# Mutating a minibinder against a DUF6362 protein

The target is the DUF6362 domain-containing protein from Lentibacter algarum: MGDEWTRATVADRLDLAADVMRSMPPVRPQGYVSAWPEYVSTFADQVGQEPRMKKPLPSPRMITQADEAMLWLRWVDKDIGEILWARANRKAWKGICWAHGVSRATASRRHEYGLAVVVWRLNGRTVPRKRSMDYVIQRTA

The starting binder, and the first parent sequence, is: SKKKKTKKEKEEEEFLKAVERLYGFMLQGTGVKSDSGKPLNEIEDEEEFKKALKKFNDEGWPILEVLDLLKKQFKKHVEKQEQ

Predicted starting complex, target first:
Amino acid sequence: MGDEWTRATVADRLDLAADVMRSMPPVRPQGYVSAWPEYVSTFADQVGQEPRMKKPLPSPRMITQADEAMLWLRWVDKDIGEILWARANRKAWKGICWAHGVSRATASRRHEYGLAVVVWRLNGRTVPRKRSMDYVIQRTA
Amino acid sequence: SKKKKTKKEKEEEEFLKAVERLYGFMLQGTGVKSDSGKPLNEIEDEEEFKKALKKFNDEGWPILEVLDLLKKQFKKHVEKQEQ
Repeated sequence: MGDEWTRATVADRLDLAADVMRSMPPVRPQGYVSAWPEYVSTFADQVGQEPRMKKPLPSPRMITQADEAMLWLRWVDKDIGEILWARANRKAWKGICWAHGVSRATASRRHEYGLAVVVWRLNGRTVPRKRSMDYVIQRTA
Repeated sequence: SKKKKTKKEKEEEEFLKAVERLYGFMLQGTGVKSDSGKPLNEIEDEEEFKKALKKFNDEGWPILEVLDLLKKQFKKHVEKQEQ
């Protein structure tokens, strides 16, 4: 594990988490036979054989990294976490601004702040609750 | 019990917990909730979470089969690296 997290590397890991989530086997109600039960049954019945899959499953390491990154979202306020996750899923800023009722400048600042909070925590620092977003962003190590 | 878990058993357990949490996230908003009324991704108590997964599975979402599939894939991956 690298010792120095940055806002960019945190963002990259959130991007990976979004990719992993899209690649996980879907869960559908029973009775949706054509899409899900065949897939799951084939895999379970043929543990010693790898069936040909249209989309490869994420590796165990990718799943673990995605889980770690998803847990980081618990460190930020809910609205900020929603912005981080929307960007990890490549949502356009216009849609984010509309959903949150904020300007592009405000949404962008909240995004940078969210990344900074995660970096502070990963580097073992306590995020000051009495300081501005800009303070936290500017002092991101 | 005084049973000691091996390193591999602990790694498998942590992997399965990671998978369970990711599915809790994916199934957020499906309308199926725990007995306490929480969606899957908001349940922090391990026993409540497992009970909710079983309830979810009994209501027709084959989540336990998916978890078993991924557990077997993890074991195969580990065994392959020991060669």

Nothing here is measured in an experiment: all structures and effects on binding are computed predictions.

1. Changing alanine 18 to phenylalanine, in the binder's first helix, is predicted to impair binding severely. Ala18 rests against the target's Asp67, and the mutant cannot be placed reliably on the target. A large aromatic ring probably has too little room where a methyl group fits, and a charged carboxylate makes a poor neighbour for it. The parent sequence stays.

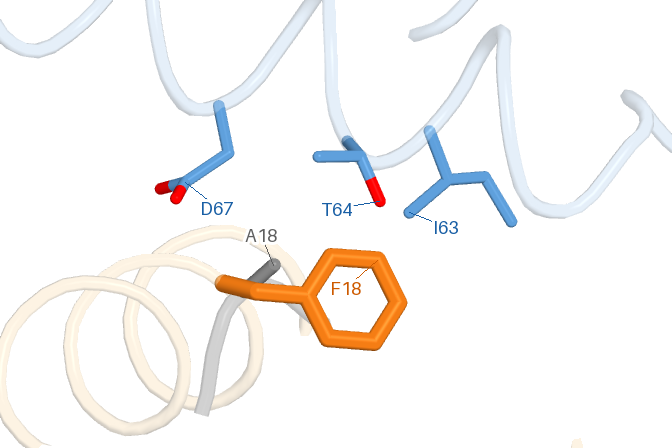
Alanine 18 to phenylalanine, overlaid on the parent's pose, with the old side chain in gray, the new one in orange and target Ile63, Thr64 and Asp67 in blue. Here and below, any dashes link polar atoms that lie close in one sampled model; the discussion ignores those that don't recur across predictions.

2. With arginine 21 to methionine and phenylalanine 25 to tyrosine, both in the first helix, predicted affinity decreases sharply. In the parent, Arg21 forms a salt bridge with target Asp67 and touches target Leu71, while Phe25 lies against target Met21 and Met70. The mutant has no dependable pose and is dropped. Losing the charge pair could be responsible, as could pushing a hydroxyl among nonpolar methionines.

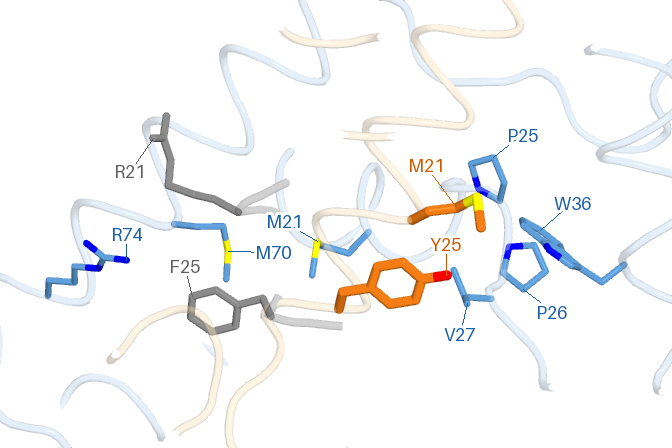
Arginine 21 to methionine and phenylalanine 25 to tyrosine, overlaid on the parent's pose, with target residues including Met21, Met70 and Arg74.

3. This mutant combines leucine 22 to valine in the first helix with phenylalanine 74 to isoleucine in the third, and predicted binding is greatly reduced. Leu22 nestles among the target's Met21, Ile63, Ala66 and Asp67, and Phe74 covers its Pro60. Both replacements are smaller and branch close to the backbone, so they may leave gaps or weaken the helices, though the new contacts are uncertain. Neither is kept.

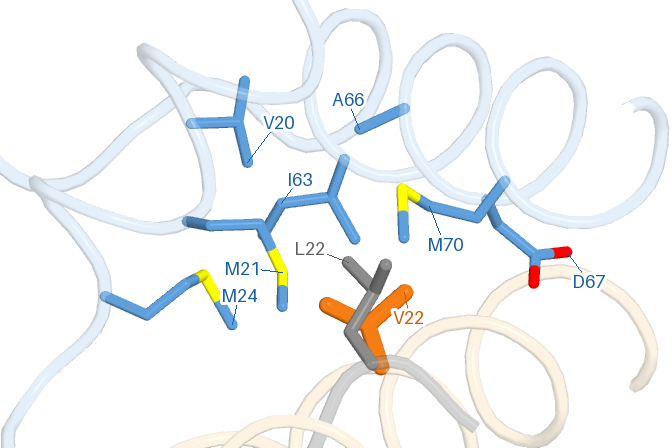
Leucine 22 to valine, overlaid on the parent's pose, with target residues including Met21, Ile63, Ala66 and Asp67.

4. Glutamine 73 to methionine and lysine 76 to valine, both in the third helix, are together predicted to impair binding strongly. Gln73 touches target Leu57, whereas Lys76 has no lasting contact. No trustworthy complex emerges, and the old contacts do little to explain so large a loss. Valine's low helix propensity may contribute. The parent sequence is retained.

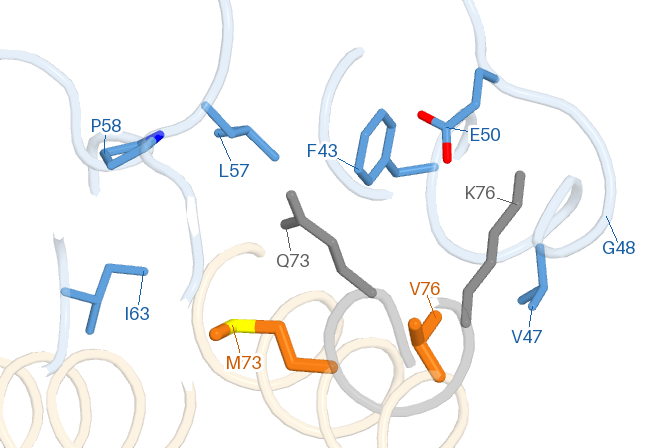
Glutamine 73 to methionine and lysine 76 to valine, overlaid on the parent's pose, with target residues including Leu57, Pro58 and Ile63.

5. After tyrosine 23 to histidine in the first helix and leucine 69 to lysine in the third, predicted affinity decreases steeply. Tyr23 lies against target Met24 and Val27 and hydrogen bonds to the backbone of target Pro25, while Leu69 has no steady partner. The mutant's placement is unresolved, but the shorter, more polar histidine plausibly cannot do both of tyrosine's jobs. The lysine may share the blame, and both are discarded.

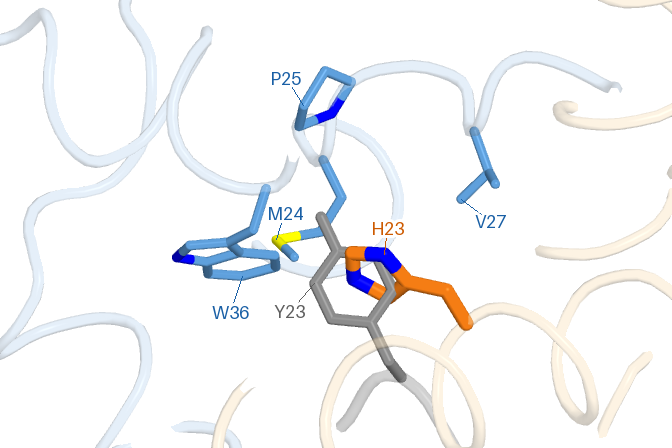
Tyrosine 23 to histidine, with target Met24, Pro25, Val27 and Trp36.

6. Mutating methionine 26 to leucine in the first helix and histidine 77 to leucine in the third leaves predicted binding much reduced. Met26 meets the target's Met21 and Met24, and His77 meets its Pro60. The mutant finds no convincing pose and is set aside. A branched leucine may fit between the target's methionines less well than a flexible chain does, although either mutation could cause the loss.

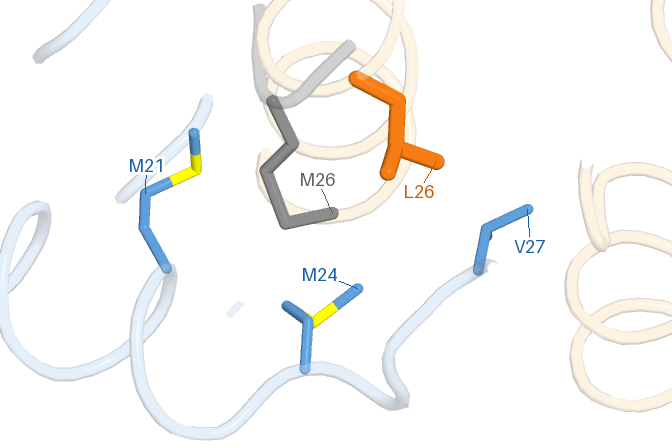
Methionine 26 to leucine, overlaid on the parent's pose, with target Met21, Met24 and Val27.

7. Leucine 27 to lysine in the first helix, paired with leucine 70 to glutamine in the third, is predicted to impair binding badly. Leu27 only grazes target Val27, and Leu70 only brushes target Met24 and Leu57. The mutant's contacts cannot be assigned. Even lightly touching leucines may help keep a patch nonpolar or hold the binder's helices together, which polar replacements would do less well. Both leucines stay.

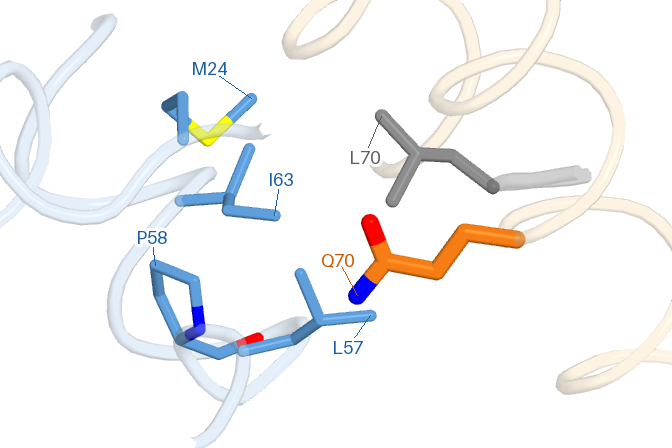
Leucine 70 to glutamine, overlaid on the parent's pose, with target Met24, Leu57, Pro58 and Ile63.

8. For arginine 21 to asparagine in the first helix and isoleucine 63 to lysine in the third, predicted binding is reduced. Asparagine is short and neutral, so it cannot reproduce the salt bridge to target Asp67, and lysine puts a charge where the binder's Ile63 touches target Val27. Either could explain the result, as the mutant's position is uncertain. The parent sequence carries on.

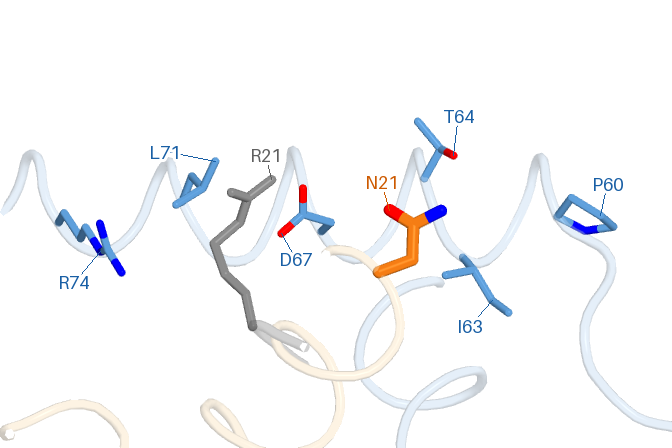
Arginine 21 to asparagine, overlaid on the parent's pose, with target residues including Asp67, Leu71 and Arg74.

9. The single mutation leucine 70 to methionine, in the third helix, is predicted to improve binding. Where leucine hardly reaches target Met24 and Leu57, methionine settles against target Met24 and Pro25. Nearby, the binder's Leu69 takes over from its Val66 in touching that proline. The longer, more flexible side chain seems to fill space that leucine leaves open while keeping the patch nonpolar. This mutant becomes the parent sequence.

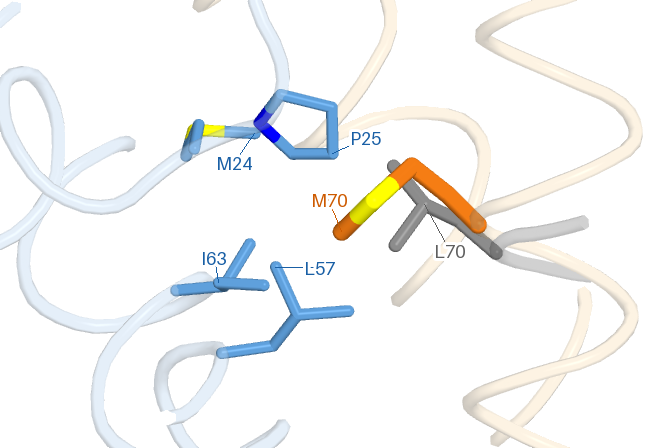
Leucine 70 to methionine, with target Met24, Pro25, Leu57 and Ile63.

10. When arginine 21 to glycine in the first helix joins proline 62 to tyrosine in the loop before the third, predicted affinity decreases greatly. The parent's Arg21 pairs with target Asp67, and its Pro62 sits against target Val27 and Arg28. No reliable arrangement is found for the mutant, which is dropped. Glycine removes the charge and may loosen the helix, while losing proline may reshape the loop.

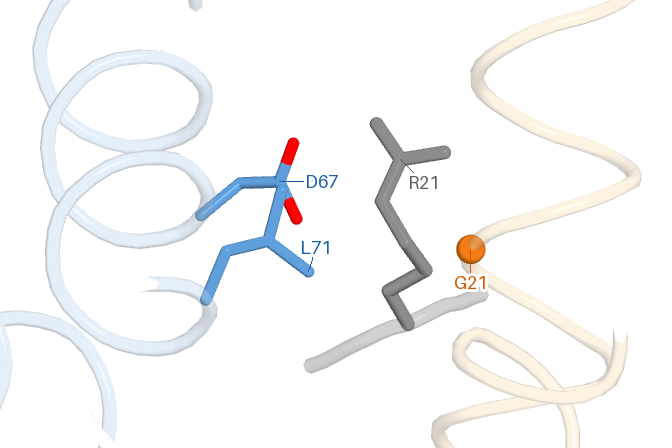
Arginine 21 to glycine, overlaid on the parent's pose, with target Asp67 and Leu71.

11. This mutant carries phenylalanine 49 to methionine in the second helix and histidine 77 to glutamate in the third, and predicted binding is improved. Position 49 has no steady target contact before or after, and Glu77 leans on target Pro60 just as histidine does. The contacts do not explain the gain, though they suggest that position 77 needs no ring. Both mutations enter the parent sequence.

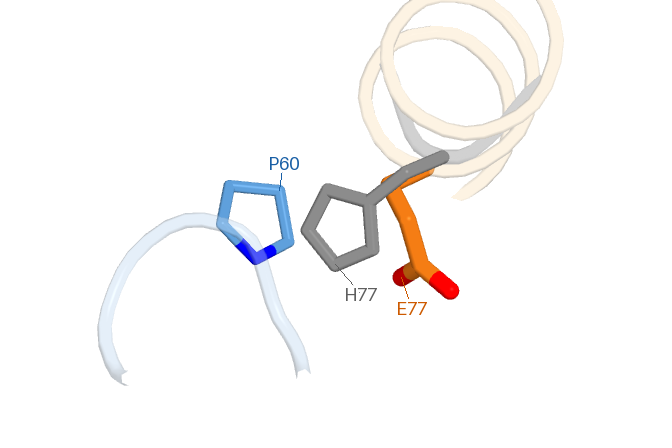
Histidine 77 to glutamate, with target Pro60.

12. With tryptophan 61 to tyrosine in the loop, plus valine 66 to isoleucine and aspartate 68 to glutamate in the third helix, predicted affinity increases. Tyr61 keeps tryptophan's contacts with target Val27, Arg28 and Pro29. Ile66 reaches target Pro25 as well as Val27, and position 68 still has no steady partner. Meanwhile, binder Leu22 stops touching target Met24, binder Tyr23 loses its packing against target Pro25, and binder Gly60 loses a backbone hydrogen bond to target Gln30. Isoleucine's extra carbon may help offset these losses, but its effect is not isolated. All three mutations are kept.

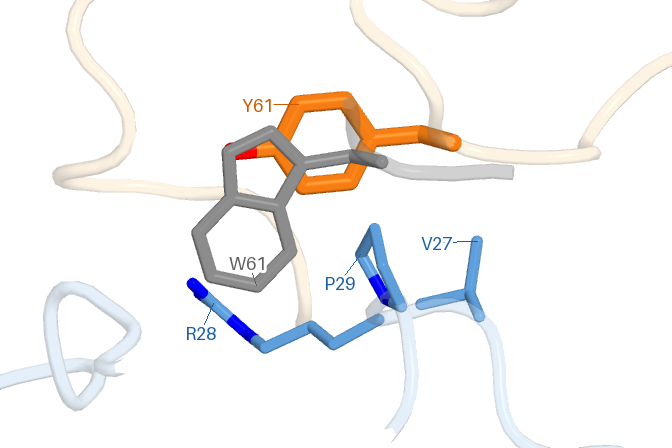
Tryptophan 61 to tyrosine, with target Val27, Arg28 and Pro29.

13. Changing leucine 53 to isoleucine, in the second helix, leaves predicted binding essentially unchanged. Neither side chain makes a lasting contact with the target, and the binder apparently tolerates a swap between similar nonpolar residues here. The parent sequence keeps its leucine.

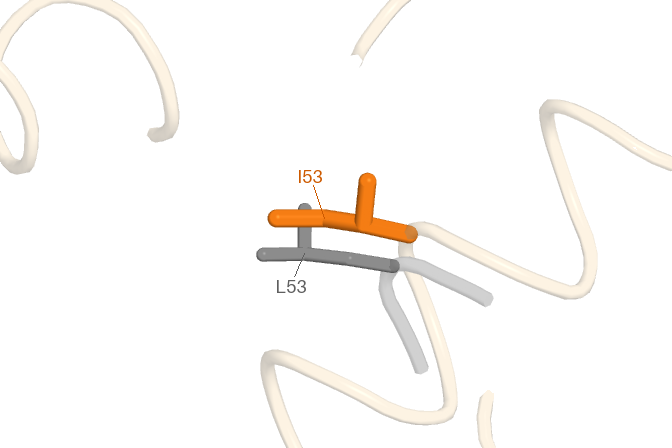
Leucine 53 to isoleucine, with no target residue close enough to be drawn.

14. Phenylalanine 15 to methionine and alanine 18 to threonine, both in the first helix, are predicted to impair binding heavily. Met15 retains the contacts with target Pro60 and Ile63, and Thr18 touches target Ile63 as well as Asp67, but the whole binder shifts. Its Val19, Met70 and Phe74 gain contacts with target Met24, Leu57 and Ile63, respectively, while its Met26 leaves target Met24 and its Pro62 leaves target Val27. As in the first mutant, extra bulk at position 18 may be the trouble, though losing the Phe15 ring could also matter. The pair is rejected.

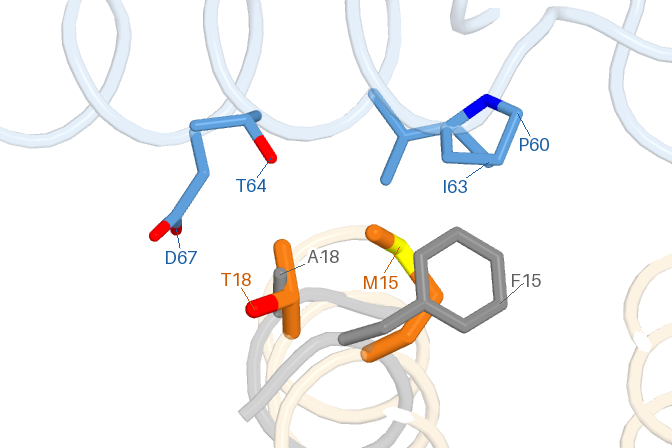
Phenylalanine 15 to methionine and alanine 18 to threonine, with target Pro60, Ile63, Thr64 and Asp67.

15. Following glutamate 20 to isoleucine in the first helix and glutamine 73 to tyrosine in the third, predicted binding is improved. Position 20 has no steady target contact in either form. Gln73 touches only target Leu57, whereas Tyr73 spreads over target Leu57, Pro58 and Pro60 and hydrogen bonds to the backbone of the first two. Tyrosine suits such a stretch, with a ring to lie against prolines and a hydroxyl for exposed backbone. It is the likelier contributor, although it is not tried alone. Both mutations are carried forward.

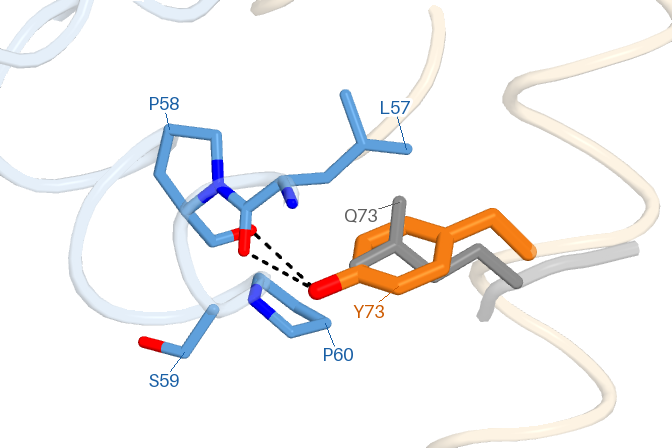
Glutamine 73 to tyrosine, with target Leu57, Pro58, Ser59 and Pro60.

16. Asparagine 41 to phenylalanine in a loop, together with isoleucine 66 to valine in the third helix, leaves predicted affinity about the same. A backbone hydrogen bond from Asn41 to target Arg74 gives way to Phe41 resting against that arginine. Val66 holds target Pro25 but loses target Val27, and binder Leu22 picks up target Met70. These small trades may cancel out, and the parent sequence stays.

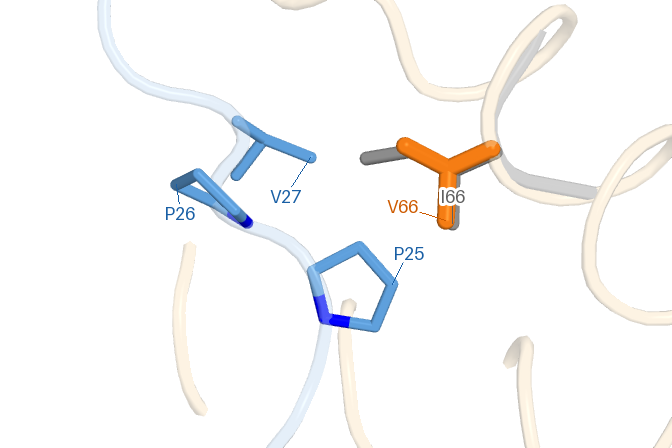
Isoleucine 66 to valine, with target Pro25, Pro26 and Val27.

The best design is mutant 15, which also inherits the mutations of mutants 9, 11 and 12. Its interface is modelled with confidence, and its predicted binding is greatly improved over the start.

Its sequence is: SKKKKTKKEKEEEEFLKAVIRLYGFMLQGTGVKSDSGKPLNEIEDEEEMKKALKKFNDEGYPILEILELMKKYFKKEVEKQEQ

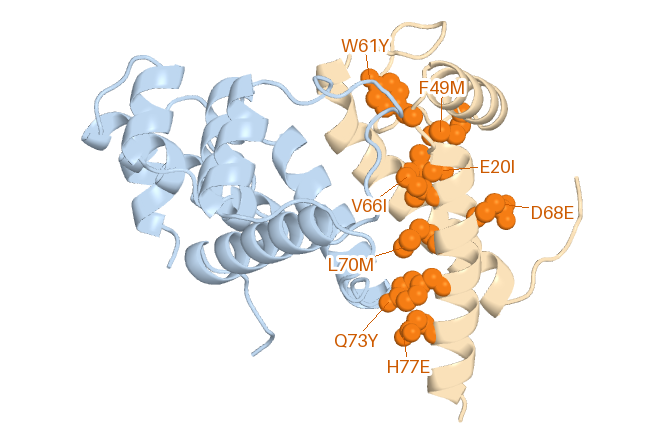
The final complex, with the target in pale blue, the binder in pale orange and side chains that differ from the start as orange spheres.

Against this target, the predictions favor a largely nonpolar face built from the binder's first and third helices. On the first, Leu22, Phe25 and Met26 gather around target Met21, and Phe15 covers target Pro60 and Ile63. A small alanine at 18 and a positively charged arginine at 21 are favored opposite target Asp67, while Tyr23 combines packing with a hydrogen bond to the backbone of target Pro25.

The target's proline-rich loops appear to reward reach and aromatic rings. The predictions favor a flexible methionine at binder position 70 against target Met24 and Pro25, isoleucine or valine at 66, and an aromatic residue at 61 beside the binder's Pro62. Around target Pro60 they favor the binder's Tyr73 and Phe74, with glutamate accepted at 77.

They argue against enlarging binder position 18, removing the charge at 21, trimming the nonpolar core of the interface, or putting polar side chains at 27, 63 and 70. Most of those warnings come from paired mutations, so they mark positions to treat with care without fixing the blame on any one.